# A nanobody against the helices of VapC

On the helical surface of the bacterial ribonuclease VapC lies a leucine, a greasy side chain with two glutamates and an arginine for neighbours. We followed a nanobody modelled against that site through a series of substitutions, each made on the best design so far, the baseline. Every structure and outcome came from computational prediction and assessment of the interface, with nothing measured.

The target: MRLVDSCGWIEFFTNGPSADEYEAELSASPERIVVPTVVLHEVYKFLLRTAGEETALRCAGRMTSCRIVDLDAVIALEGADLAVRHKLAMADAIVLATASREGAELVTSDADLKGLPSVRFLPKK

The starting nanobody: DVQLQESGGGLVQAGGSLRLSCAASGSTSSILMMGWWRQAPGKEREFVARISVSGYTKLADSVKGRFTISIDSAENTLALQMNRLKPEDTAVYYCFALSNQLYWGQGTQVTVSS

Computed backbone of the complex, before any changes:
Amino acid sequence: MRLVDSCGWIEFFTNGPSADEYEAELSASPERIVVPTVVLHEVYKFLLRTAGEETALRCAGRMTSCRIVDLDAVIALEGADLAVRHKLAMADAIVLATASREGAELVTSDADLKGLPSVRFLPKK
Amino acid sequence: DVQLQESGGGLVQAGGSLRLSCAASGSTSSILMMGWWRQAPGKEREFVARISVSGYTKLADSVKGRFTISIDSAENTLALQMNRLKPEDTAVYYCFALSNQLYWGQGTQVTVSS
Repeated sequence: MRLVDSCGWIEFFTNGPSADEYEAELSASPERIVVPTVVLHEVYKFLLRTAGEETALRCAGRMTSCRIVDLDAVIALEGADLAVRHKLAMADAIVLATASREGAELVTSDADLKGLPSVRFLPKK
Repeated sequence: DVQLQESGGGLVQAGGSLRLSCAASGSTSSILMMGWWRQAPGKEREFVARISVSGYTKLADSVKGRFTISIDSAENTLALQMNRLKPEDTAVYYCFALSNQLYWGQGTQVTVSS
């Protein structure tokens, strides 16, 4: 089980400097890719702003083909605990809590998450 | 999978009205939103309108005030009411549905004569 955060999805969709690395991470069967709804929200919002409606909808469809995980009350409470413990922003804490509950490895280029349990850090290029 | 079937296209004079329909079938309980895009000859596809399953709507600026999007959840039927049609609205109109991927129909022709 693998969870790519919003930055990774955006690199993949926009063919950014690390797109090949994130493409490799996203090449697994869609059922083995976890997408928290907060990640779907962040990526869809970014693409609406920068690439227009058609691109945003097409990319959202690629993400919704994966294992979508809602922010429920359990993840919300665990995310709040993680945010306080590790001094994380709300979105990062929800993503980390989602990865933990789903038994997923979190793949990220966000330095705030580097070194945390079950996090694989991909340096920005 | 979701299958989409458009209907209601045709020829209309400028200032007239048409109502497009899109019937969704298959795995419709997982639909998150539906909508319309259009493509005129020699132009790129253009977003027209979308509606979420909770009823939130977004229309393109070019059609605001003239077009209304609605969904009949009992029939799984999307509608686009197009009023005060202009020759610039001439295009093939495609229904789409966002679910476990983005689905689209084969399109219906709308022709607005001056």

Numbering runs sequentially along each chain, without an antibody scheme.

That leucine was the target's Leu57, and it met the binder's Phe96 and Leu102, both in CDR3. The same loop reached the target's Arg58, Ala60, Thr64 and Ser65. The binder's Phe47 and Arg50 faced the target's Glu53, while its Trp37 and Arg45 faced Glu54.

## Trial 1: Leu98Gly

We began in CDR3, where the binder's Leu98 rested against the target's Ala60. Leu98Gly appeared to impair predicted binding severely. The variant could not be placed reliably on the target. Glycine probably removed a hydrophobic anchor and made the loop more flexible.

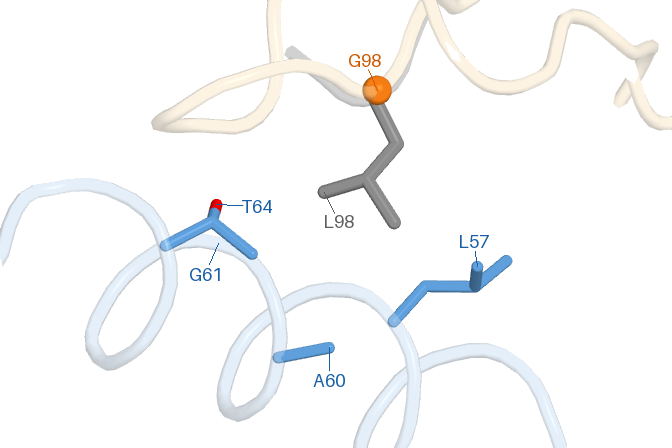
Leu98Gly laid onto the earlier design's pose near target Leu57, Ala60, Gly61 and Thr64, with the old side chain gray, the new residue orange and the target blue. Dashes in these pictures mark polar contacts in a single prediction; only those that persist from model to model count as bonds in the text.

## Trial 2: Asn100Gln

The binder's Asn100 made a backbone-to-backbone hydrogen bond with the target's Ser65. The short version for Asn100Gln: likely no change in binding, so the baseline stood. The bond survived, though the binder's Arg45 lost its packing against the target's Glu54. A longer amide seemed acceptable here.

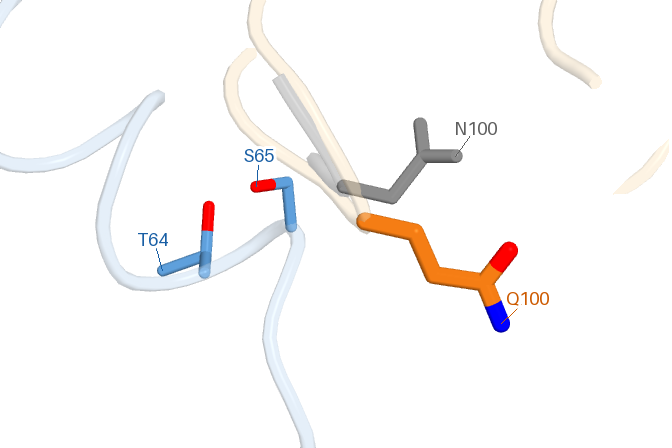
Asn100Gln beside target Thr64 and Ser65.

## Trial 3: Phe96Ile

The ring of the binder's Phe96 lay against the target's Leu57. For Phe96Ile, the predicted binding verdict was favorable, and it became the baseline.

The isoleucine itself made no lasting contact. Elsewhere, the binder's Trp37 and Lys58 settled against the target's Glu53, and its Trp104 against Glu54, while Arg45's packing and Asn100's backbone bond dropped out. Removing the bulky ring may have let the nanobody seat differently.

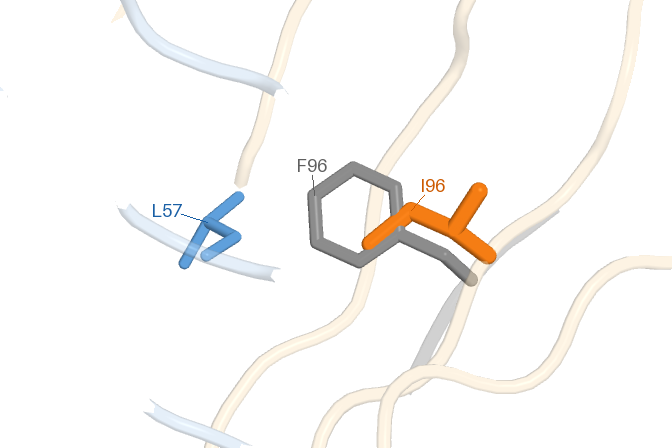
Phe96Ile beside target Leu57.

## Trial 4: Ser99Ala

The binder's Ser99 hydrogen-bonded through its backbone to the target's Thr64. Grafting Ser99Ala onto the baseline improved its predicted grip, and the substitution was carried forward. Alanine kept the same bond, so the hydroxyl looked dispensable, but the contacts did not explain the gain.

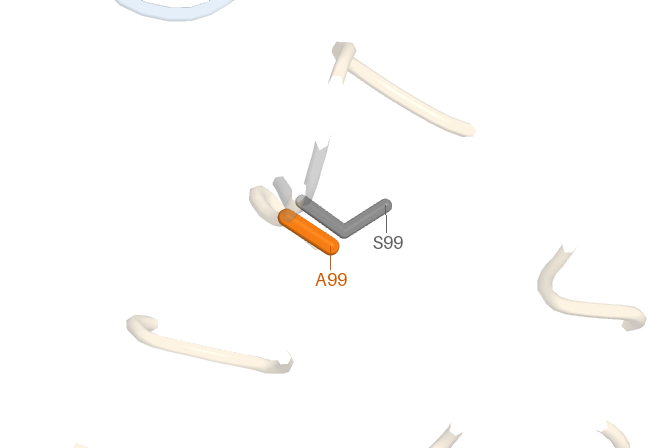
Ser99Ala, with no target residue close enough to be drawn.

## Trial 5: Arg50Tyr

In CDR2, the binder's Arg50 formed a salt bridge with the target's Glu53 and a hydrogen bond with its Tyr44. The Arg50Tyr variant's modelled grip was looser, and we kept arginine. Tyrosine only grazed Tyr44, and the binder's Met33 came away from the target's Leu57. The likely cost was the positive charge paired with the glutamate.

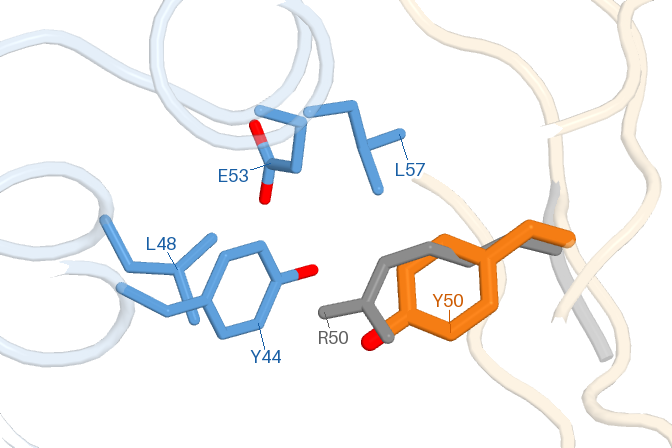
Arg50Tyr among target Tyr44, Leu48, Glu53 and Leu57.

## Trial 6: Ile96Leu

The binder's Ile96 now brushed the target's Leu57. Ile96Leu left predicted binding about the same, and isoleucine stayed. Leucine made equally light contact, suggesting that the branching of an aliphatic side chain mattered little here.

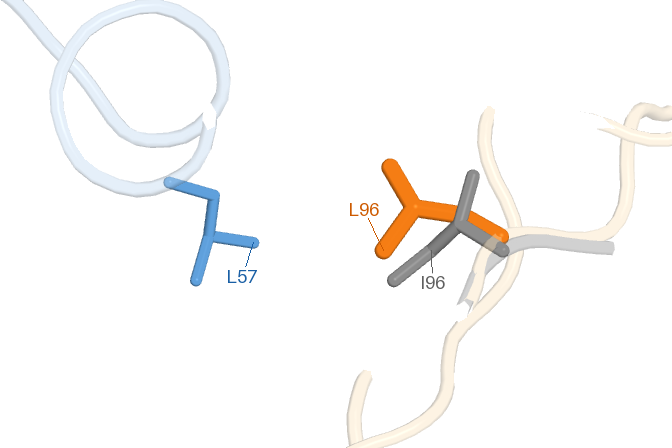
Ile96Leu beside target Leu57.

## Trial 7: Asn100Ile

In this baseline, the binder's Asn100 again had its backbone bond to the target's Ser65. Asn100Ile appeared to impair predicted binding and was set aside. The bond persisted, so the contacts offered no explanation. A hydrophobic side chain may have suited this spot less than an amide did.

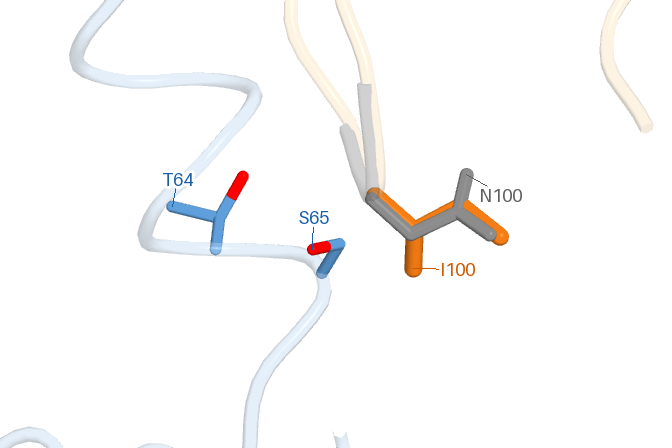
Asn100Ile beside target Thr64 and Ser65.

## Trial 8: Met33Tyr

From CDR1, the binder's Met33 leaned on the target's Leu57. The short version for Met33Tyr: likely much worse binding, so methionine remained. No dependable arrangement of the complex emerged. A rigid ring perhaps could not fit where flexible methionine had.

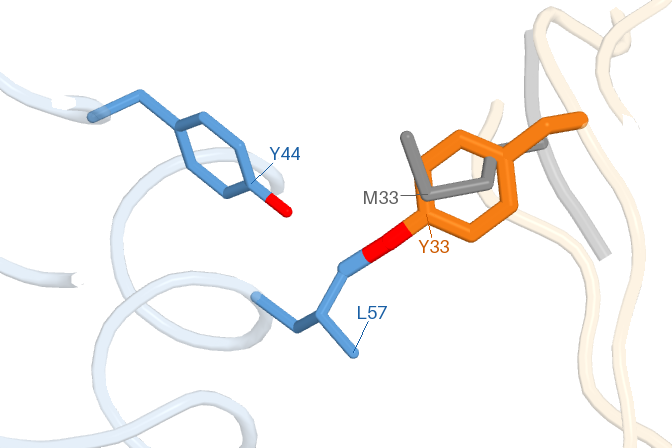
Met33Tyr near target Tyr44 and Leu57.

## Trial 9: Leu98Val

We returned to the binder's Leu98, still against the target's Ala60. For Leu98Val, the computed binding verdict was unfavorable, and the baseline held. Valine touched the target's Leu57 instead, the binder's Leu102 lost that residue, and its Asn100 gained packing against the target's Ser65. Valine apparently could not fill the space by Ala60 as leucine had.

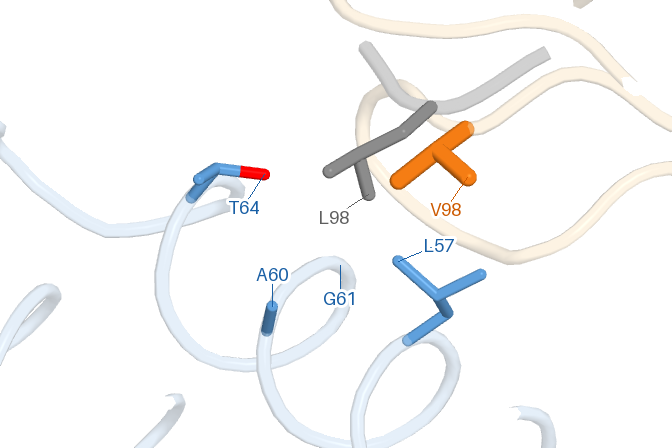
Leu98Val near target Leu57, Ala60, Gly61 and Thr64.

## Trial 10: Asn100Asp

Next, the binder's Asn100, backbone-bonded to the target's Ser65, became aspartate. Putting Asn100Asp into the baseline loosened its predicted grip, and it was dropped. The bond remained and the shape was nearly identical, which suggested that the negative charge, or the loss of the amide, was responsible.

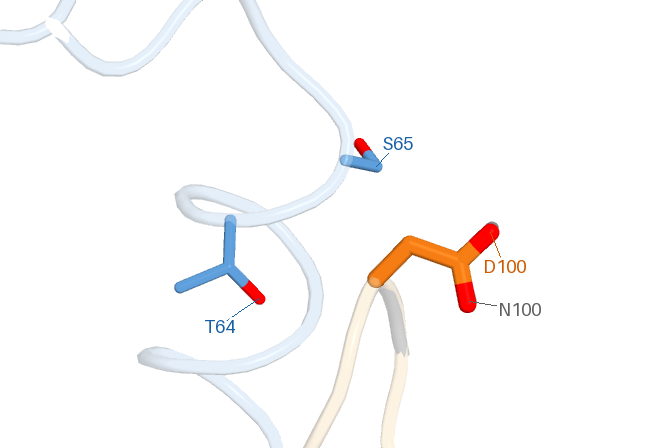
Asn100Asp beside target Thr64 and Ser65.

## Trial 11: Leu102Val

The binder's Leu102 lay across the target's Leu57 and Arg58. The Leu102Val variant's predicted grip was tighter, making it the new baseline.

Valine kept Leu57 and gave up Arg58, while the binder's Ile96 and Leu98 both closed onto Leu57. The binder's Met33, Lys58 and Trp104 lost their packing against the target's Leu57, Glu53 and Glu54, respectively. The smaller side chain plausibly let CDR3 gather more snugly around the target's leucine.

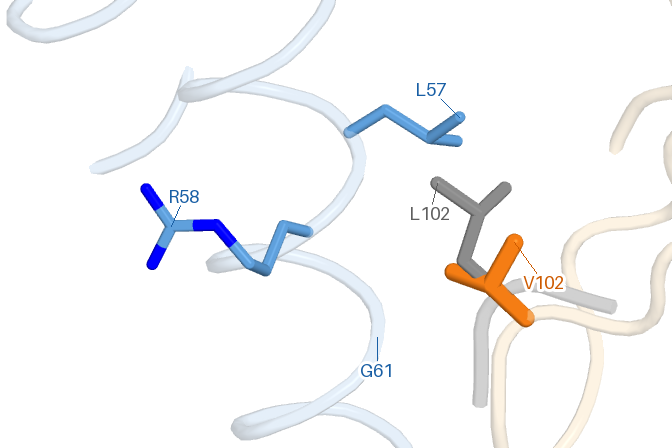
Leu102Val near target Leu57, Arg58 and Gly61.

## Trial 12: Leu98Ile

The binder's Leu98 now touched both Leu57 and Ala60 of the target. Leu98Ile greatly weakened predicted binding and was discarded. Its placement on the target was uncertain. Isoleucine matches leucine in size but, like valine, branches next to the backbone, so shape probably mattered as well as hydrophobicity.

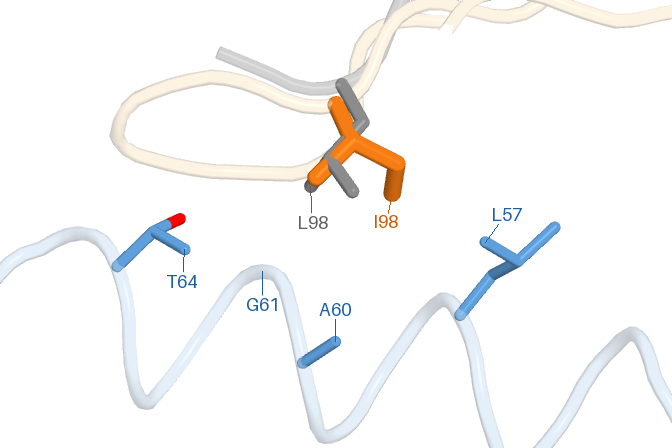
Leu98Ile near target Leu57, Ala60, Gly61 and Thr64.

## Trial 13: Leu98Glu

The same binder leucine, spanning the target's Leu57 and Ala60, then became glutamate. Leu98Glu appeared to impair modelled binding severely, so leucine stayed. No convincing complex was obtained. Burying a carboxylate against nonpolar side chains would be costly, even with target arginines nearby.

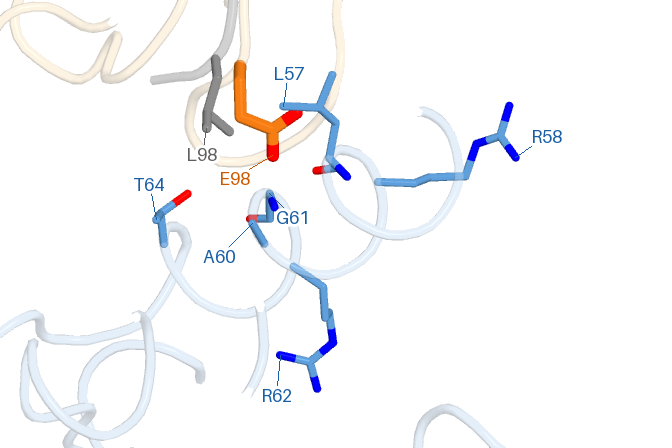
Leu98Glu among target Leu57, Arg58, Ala60, Gly61, Arg62 and Thr64.

## Trial 14: Asn100Ile

With Val102 in place, the binder's Asn100 still bonded to the backbone of the target's Ser65. The short version for Asn100Ile in this setting: likely worse binding, leaving the baseline as it was. Again the bond held, so the preference for asparagine seemed independent of the change at position 102.

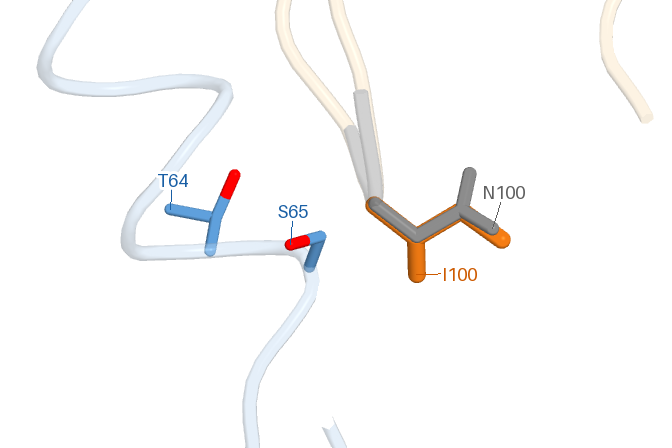
Asn100Ile in the Val102 design, beside target Thr64 and Ser65.

## Trial 15: Asn100Leu

Leucine then replaced the binder's Asn100, the backbone partner of the target's Ser65. For Asn100Leu, the predicted binding verdict was unfavorable, and asparagine was retained. The bond stayed, and the binder's Arg50 even gained packing against the target's Glu53. The contacts did not account for the decline, though only neutral amides had fared well here.

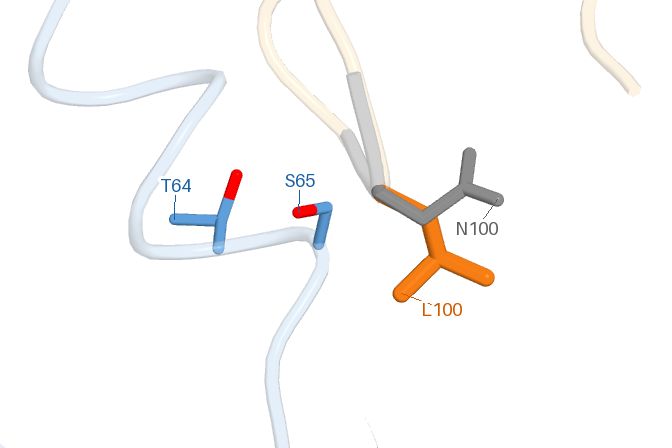
Asn100Leu beside target Thr64 and Ser65.

## Trial 16: Ala99Ser

The binder's Ala99 held the backbone hydrogen bond to the target's Thr64. Grafting Ala99Ser onto the baseline left its predicted grip essentially unchanged, and alanine stayed. Serine made the same bond. Alanine's earlier advantage may therefore have depended on the surrounding loop, which had since acquired Val102.

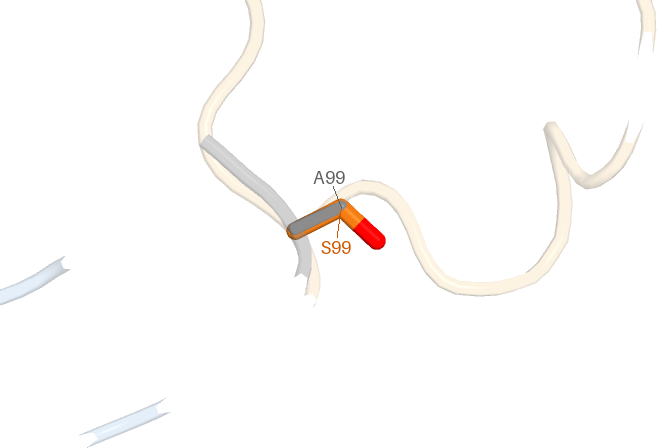
Ala99Ser, with no target residue near enough to appear.

## Trial 17: Arg50Gly

The binder's Arg50 was still salt-bridged to the target's Glu53. The Arg50Gly variant's computed grip was far looser, and it was not kept. Glycine made no persistent contact with the target. Tyrosine had also surrendered the charge, but glycine removed the bulk too, which may explain the larger loss.

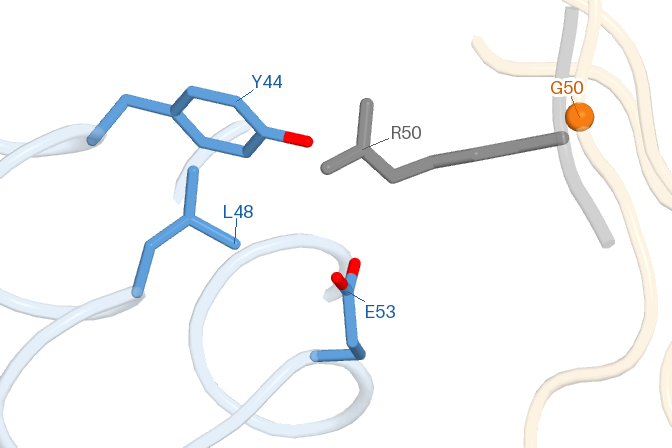
Arg50Gly near target Tyr44, Leu48 and Glu53.

## What this target wants from a binder

The best design carried Phe96Ile/Ser99Ala/Leu102Val. It was predicted to bind far better than the start, with a confidently modelled interface.

Its sequence: DVQLQESGGGLVQAGGSLRLSCAASGSTSSILMMGWWRQAPGKEREFVARISVSGYTKLADSVKGRFTISIDSAENTLALQMNRLKPEDTAVYYCIALANQVYWGQGTQVTVSS

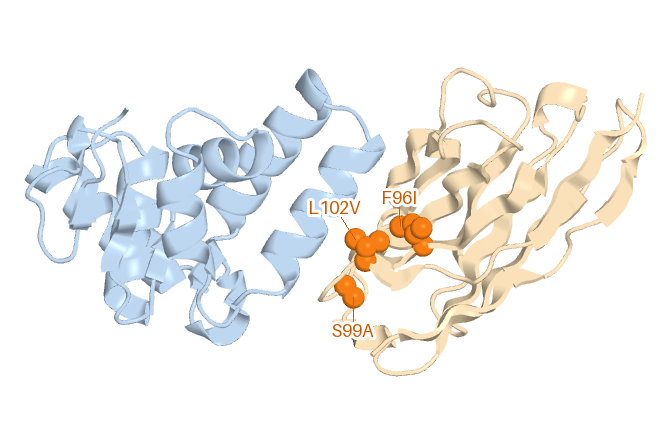
The final complex, with the target pale blue, the binder pale orange and the side chains that differ from the start as orange spheres.

The predictions favored a compact hydrophobic cluster around the target's Leu57, supplied by the binder's Trp37, Ile96, Leu98 and Val102. Position 96 accepted isoleucine or leucine, and position 102 did better with valine than leucine. Position 98, which also covered the target's Ala60, preferred leucine to every replacement tried.

They also favored positive charge opposite the target's glutamates. The binder's Arg50 and Lys58 formed salt bridges with Glu53, against which its Trp37 and Phe47 also rested, and its Arg45 paired with Glu54. Of these binder residues, only Arg50 was tested by substitution.

The binder's positions 99 and 100 held the target's Thr64 and Ser65 through backbone hydrogen bonds, with alanine or serine suiting the first and a neutral amide the second. The changes to avoid, by these predictions, were replacing Leu98, removing Arg50's charge, putting tyrosine at position 33, and placing a hydrophobic or acidic side chain at position 100.